User: How can a small protein hold a surface that mixes greasy side chains with many arginines? The target is an acyltransferase from Micrococcus endophyticus, and the binder is a 63-residue minibinder.

Target sequence: MKRLPTLPPKVRARVRAAENRLRSRATGAHVHPTAWVMRSAWIERGATVGAHSFVNRGVEVAAGAVVTRSTEPNGLYAGVPARRVKDLD

Starting binder: MPELPDKFPVVDKNGNIKIVDKKDFLKDKVKFFQLDDGDIVAENKSGNVYLIDLDPDFIKYVQ

Co-folded model of the target and the binder:
């Protein structure tokens, strides 16, 4: 068996909300409980990640940026609203 | 099975984050699951989900 099961949706949502709370405390960012933040993403102090936003693999969200939409992998996002300003790959 | 530290943060069945000892976590049956990004997490029978791959410095912000 090479594939593992996925977490049940309710459990995954609980874990995501808790991760986002911890992330907000640790970094000084504001990550909404329903945001999807990939674990390789980096969110700077003072950034905001809005409800249902998606912060993809290898994304950096610059300080003070406000993400309200999905991001593409391996990019630096900055501004209000956040826009991709640099490729990081 | 990934090598676990002696203490690590989990999300309990109520959604709270707490630090647990490895020995206490492993006393219950443990299942492994894959997240949408391919990372692997462990859930024990009590519903505690280990937060793998968080920055270890985050532990000081639990509670």
């Amino acid at each position: 068996m090479k594939r593992l099961p996925t977490l049940p949706p309710k459990v995954r949502a609980r874990v995501r909300a808790a991760e986002n709370r911890l992330r907000s405390r640790a970094t000084g960012a504001h990550v909404h409980p329903t945001a999807w933040v990939m674990r390789s993403a980096w969110i700077e102090r003072g950034a905001t990640v809005g409800a249902h936003s998606f912060v993809n693999r290898g994304v950096e969200v610059a300080a003070g940026a406000v993400v309200t939409r999905s991001t593409e992998p391996n990019g630096l996002y900055a501004g209000v609203p956040a826009r991709r300003v640099k490729d990081l790959d | 099975m990934p090598e676990l530290p002696d203490k690590f943060p989990v999300v309990d069945k109520n959604g709270n984050i707490k630090i647990v000892d490895k020995k206490d976590f492993l006393k219950d049956k443990v299942k492994f699951f894959q997240l949408d990004d391919g990372d692997i997490v462990a859930e024990n029978k009590s519903g505690n989900v280990y937060l793998i791959d968080l920055d270890p410095d985050f532990i000081k912000y639990v509670q």

Advisor: It must cover hydrophobic patches while accommodating nearby charges. The site spans a loop around target L4 to L7, a helix from V11 to A26, and a loop bearing W36 and R39. All structures and binding effects here are computed, not measured. Each variant is compared with the reference, the best binder so far.

User: Assume the binder swaps I17->L and F58->L are introduced. Is binding predicted to drop?

Advisor: No, it's predicted to rise, and this becomes the reference. Binder L17 covers target A18 and L22, as isoleucine does. Binder L58 keeps target L22 but gives up A26. Leucines may fit this helix face better, though neither swap is isolated.

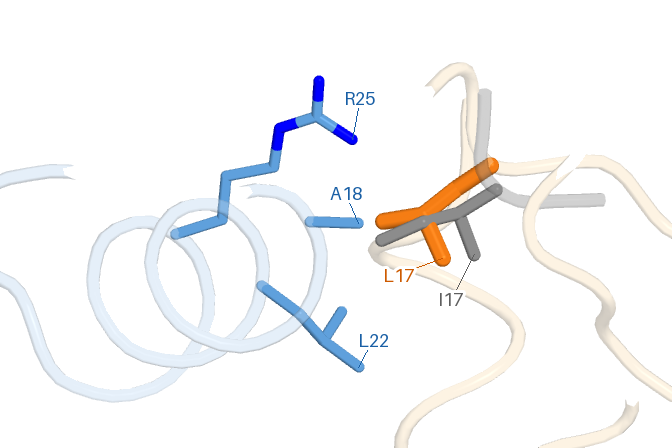
I17->L near target A18, L22 and R25, with the old side chain gray, the new orange and target residues blue. Throughout, dashed lines are the polar contacts of just the one model drawn; a bond that most other predictions lack is treated as absent in the text.

User: Should N14->Q with Y61->S and V62->D be considered a gain-of-binding variant?

Advisor: No, it's predicted to lose heavily, with no reliable placement. In the reference, binder Y61 lies against target R25 and A26, V62 grazes target L22 and R25, and N14 grazes target R14. Removing a ring and putting charge beside a leucine may spoil that patch.

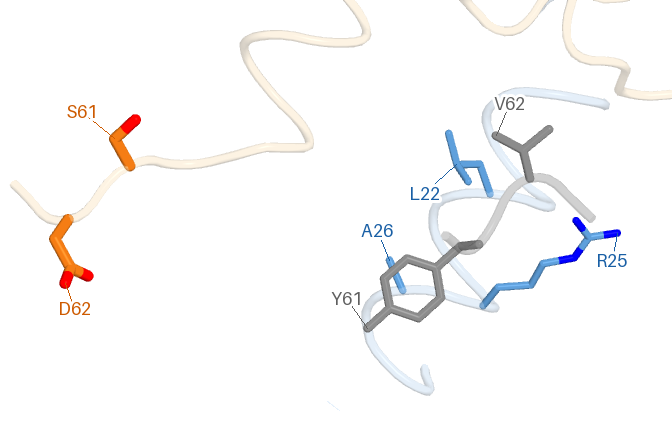
Y61->S and V62->D overlaid on the earlier pose, near target L22, R25 and A26.

User: Where does F32->Y stand relative to the reference?

Advisor: Level in predicted binding, so the reference stays. Either ring rests against target L4, and the hydroxyl finds no evident partner.

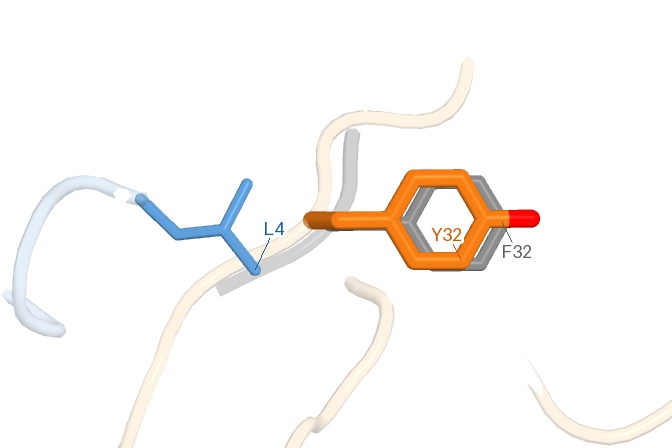
F32->Y beside target L4.

User: Does the variant with V11->M, F33->M and L35->M bind more tightly?

Advisor: No, less tightly by prediction, and its position is uncertain. In the reference, binder V11 meets target A18, F33 covers target P5, T6 and L7, and L35 meets target L7 and R12. Flexible methionines may reproduce those shapes poorly.

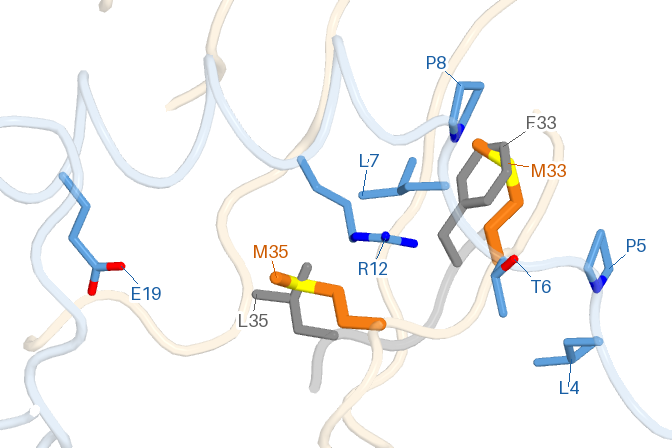
F33->M and L35->M near target L4 to P8, R12 and E19.

User: Give me a call on K13->L: keep, cut, or indifferent?

Advisor: Cut; predicted binding worsens sharply, and no dependable pose emerges. Binder K13 only brushes target R14, so contacts don't explain the loss. This loop may prefer a polar residue.

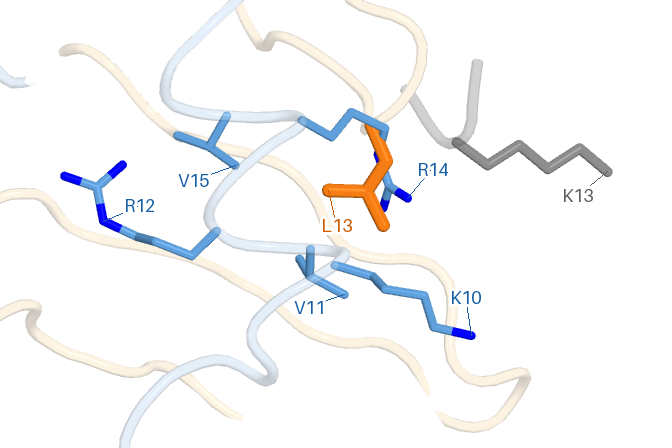
K13->L overlaid on the earlier pose, near target K10, V11, R12, R14 and V15.

User: What happens to binding with F32->Y, D36->E and I59->V?

Advisor: It's predicted to go up, and the reference takes all three. Binder Y32 still meets target L4, and position 59 has no lasting contact either way. Binder E36 keeps the salt bridge to target R12 and the packing against W36, but lacks aspartate's bridge to R16 and hydrogen bond to W36. These contacts don't account for the gain.

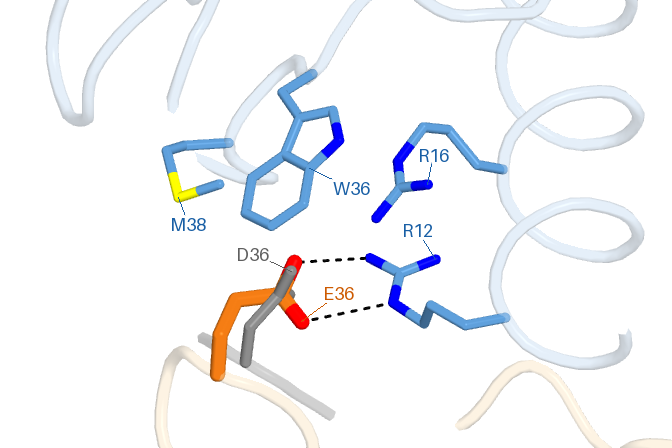
D36->E among target R12, R16, W36 and M38.

User: Assume Y32->L, F33->V and L54->Y are introduced. Is binding predicted to drop?

Advisor: Yes, predicted to drop steeply, without a trustworthy pose. The rings covering target L4 to L7 both go, while a bulkier residue replaces the leucine touching target L22. Lost loop coverage is plausible, but crowding could contribute.

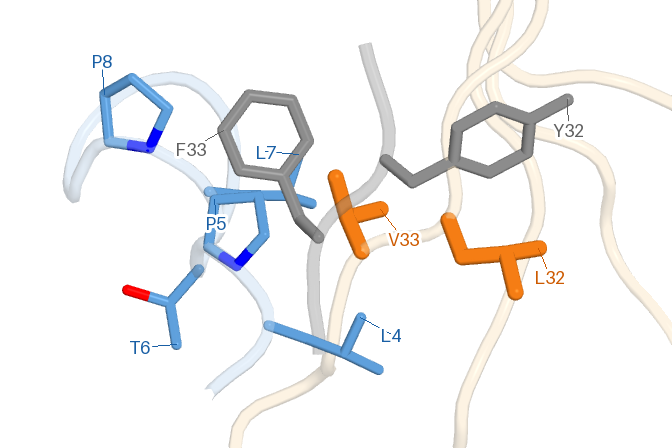
F33->V and Y32->L beside target L4 to P8.

User: Should Q34->R be considered a gain-of-binding variant?

Advisor: Yes, it's predicted to gain greatly and becomes the reference. The backbone hydrogen bond with target P5 persists, and arginine adds packing against target L4 and T6. Its long hydrocarbon stem may help cover that loop. Binder D37 also picks up target M38, and L58 picks up target R23, while L54 leaves target L22.

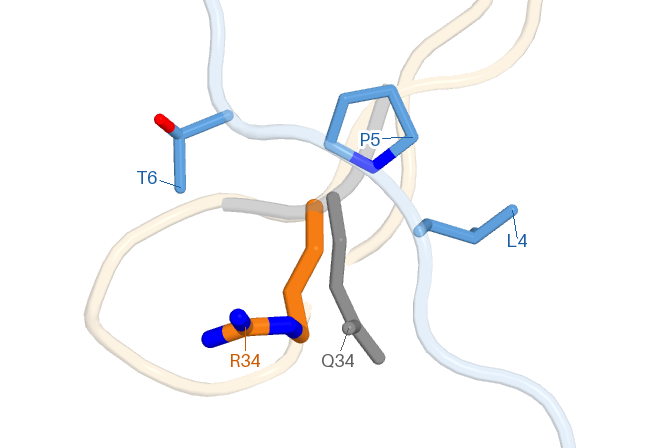
Q34->R beside target L4, P5 and T6.

User: Where does N44->D stand relative to the reference?

Advisor: Far behind in predicted binding, with no settled placement. Binder N44 has no consistent target contact, so the interface offers no explanation. Added charge might disturb the binder's own strand.

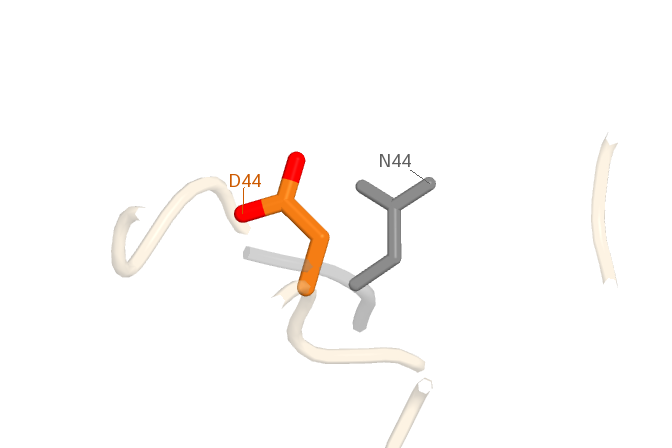
N44->D overlaid on the earlier pose, with no target residue close enough to draw.

User: Does the L26->D variant bind more tightly?

Advisor: Yes, it's predicted to, and it becomes the reference. Neither residue steadily touches the target. Elsewhere, a backbone hydrogen bond to target R39 shifts from binder I52 to D53, and binder D39 stops resting against that arginine. The benefit seems indirect, perhaps from added negative charge or a better-behaved loop.

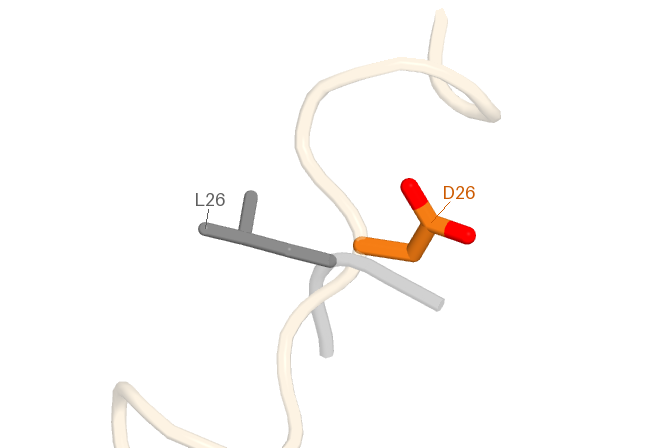
L26->D, with no target residue close enough to draw.

User: Give me a call on Y32->F with L58->D: keep, cut, or indifferent?

Advisor: Cut; predicted binding is much worse, and the pose is unresolved. Phenylalanine at binder 32 serves against target L4 in earlier designs, so suspicion falls on D58. It puts a carboxylate where leucine lies against target L22 and R23.

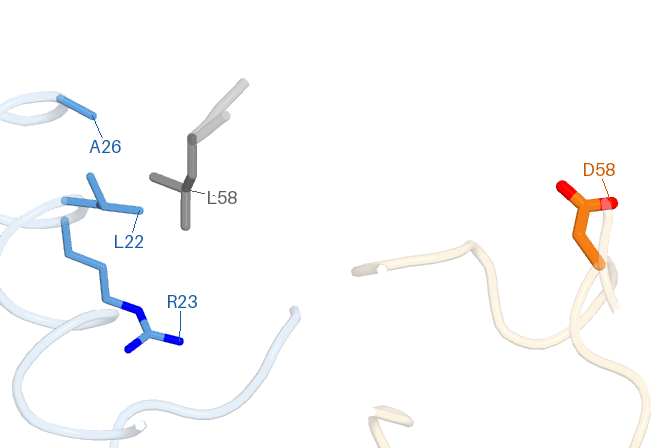
L58->D overlaid on the earlier pose, near target L22, R23 and A26.

User: What happens to binding with L17->P?

Advisor: It's expected to fall a long way, with no credible pose. Binder L17 covers target A18 and L22 from a strand. Proline is shorter and lacks a backbone NH, so it probably harms both packing and strand.

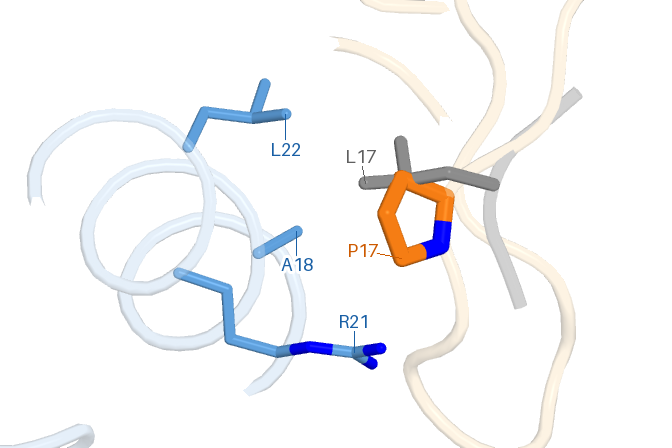
L17->P near target A18, R21 and L22.

User: Assume E36->Q, E43->D and L51->I are introduced. Is binding predicted to drop?

Advisor: Yes, predicted to drop substantially. In the current reference, binder E36 forms salt bridges with target R12 and R16; neutral glutamine retains only the W36 contact. Binder 43 loses its light touch on target L7 and V11, while I51 sits closer against target V15 and E19. Binder D39 also nears the like-charged target E19. The lost bridges are a likely cause, though not isolated.

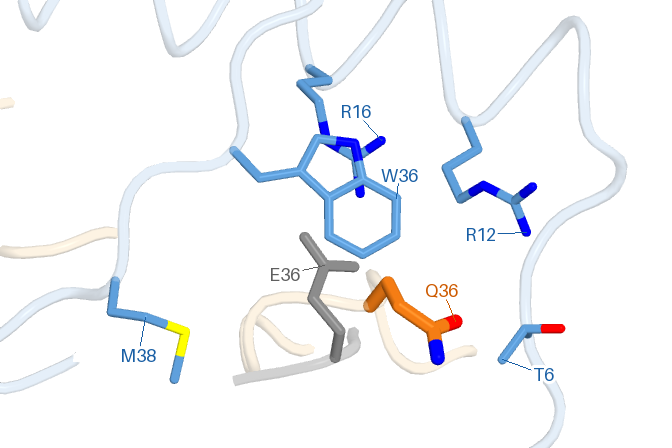
E36->Q near target T6, R12, R16, W36 and M38.

User: Should E43->P with L58->Y and Y61->F be considered a gain-of-binding variant?

Advisor: No, the predicted loss is large and the placement unreliable. Proline enters a binder strand, tyrosine adds bulk by target L22 and R23, and the ring against target R25 and A26 loses its hydroxyl. Any could contribute.

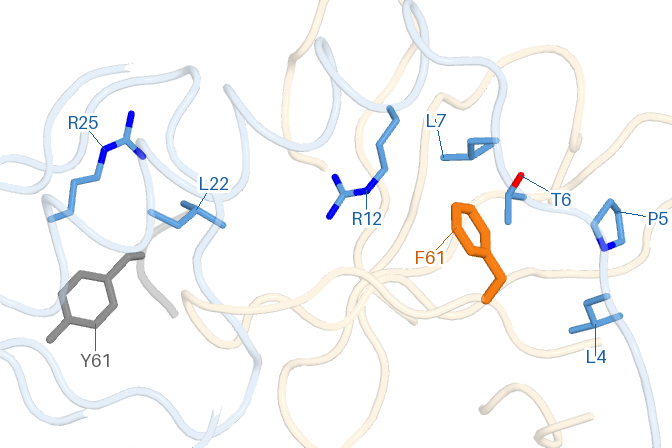
Y61->F overlaid on the earlier pose, with target L4 to L7, R12, L22 and R25.

User: Where does E36->D stand relative to the reference?

Advisor: Far behind, by prediction. Both acids bridge target R12 and R16 and lie against W36, but with aspartate, binder D37 approaches target E19. The shorter side chain may draw the loop into that repulsion. This lone reversal supports glutamate here, at least in this background.

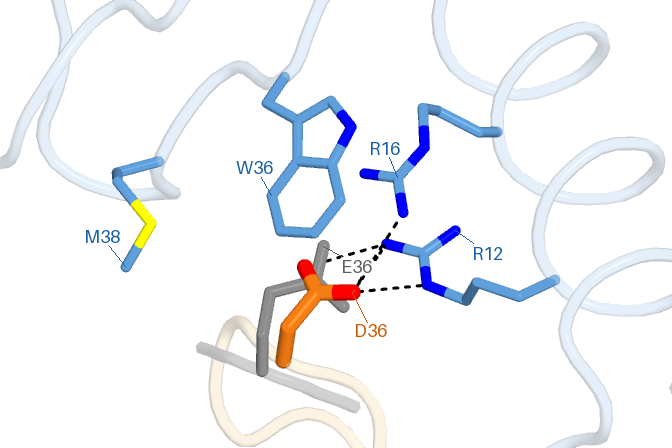
E36->D among target R12, R16, W36 and M38.

User: Does the Y61->K variant bind more tightly?

Advisor: No, about as tightly in the prediction, so the reference stands. Lysine keeps target A26 but loses the packing and backbone hydrogen bond with R25. Other contacts fade too, but binder V62 picks up target R25, and P9 and L54 meet target L22, perhaps compensating.

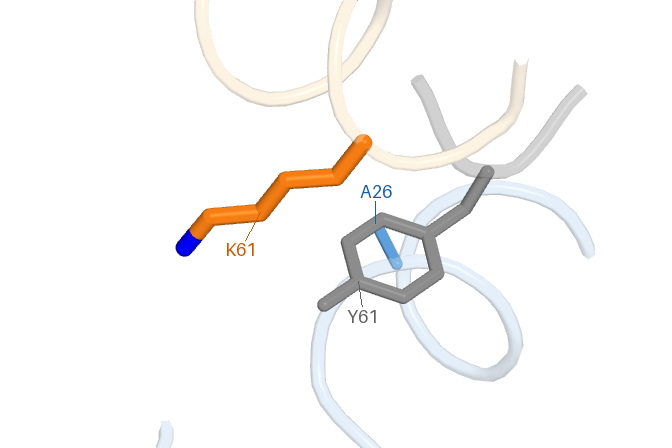
Y61->K near target A26, with the old binder overlaid on the new pose.

User: Give me a call on L54->K with Y61->I: keep, cut, or indifferent?

Advisor: Cut; predicted binding worsens greatly. Binder K54 gains a salt bridge to target E19 and leans on L22, while I61 keeps target A26 but loses R25. Lysine at 61 loses R25 without a predicted penalty, so that alone seems insufficient. Binder D39 also approaches target E19, and D53 loses its hydrogen bond to target R39, which may outweigh the new bridge.

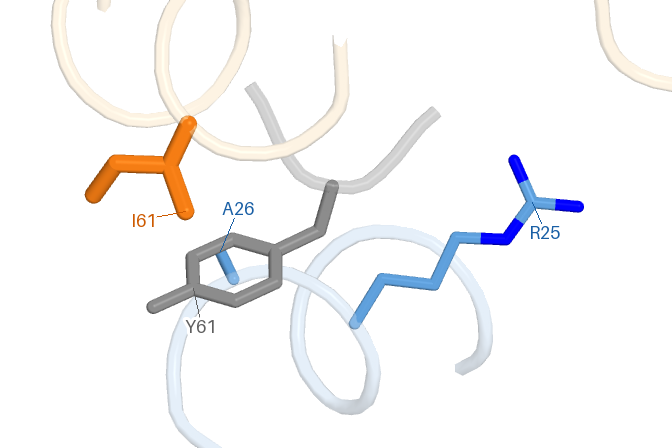
Y61->I near target R25 and A26, with the old binder overlaid on the new pose.

User: Which design is best overall?

Advisor: The one carrying I17->L, L26->D, F32->Y, Q34->R, D36->E, F58->L and I59->V. Its predicted binding is far better than the starting binder's, with a confidently modelled interface.

Final binder: MPELPDKFPVVDKNGNLKIVDKKDFDKDKVKYFRLEDGDIVAENKSGNVYLIDLDPDLVKYVQ

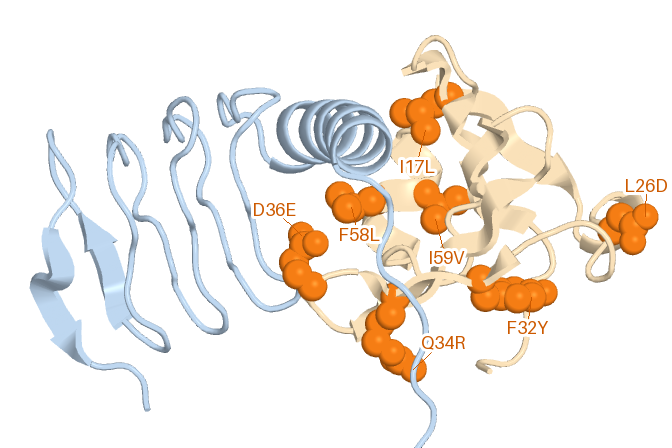
The final complex, with the target pale blue, the binder pale orange and changed side chains as orange spheres.

User: What does this target want from a binder?

Advisor: Along target L4 to L7, the predictions favor rings at binder 32 and 33, arginine at 34 with its backbone bonded to target P5, and branched hydrophobic residues at 35, 40 and 41. Against target V15, A18 and L22, they favor valines and leucines at binder 11, 17, 49, 58 and 62. Several of these preferences rest on grouped swaps or unchanged positions. Target R12 and R16 suit glutamate at binder 36, and target R39 pairs with binder D39 in the final model. Binder 61 accepts tyrosine or lysine.

The predictions disfavor proline in the strands, shortening the acid at 36, and probably acids drawn toward target E19 or placed against L22. Positions with little target contact also matter: the models favor aspartate at binder 26, but disfavor it at 44 and disfavor leucine at 13.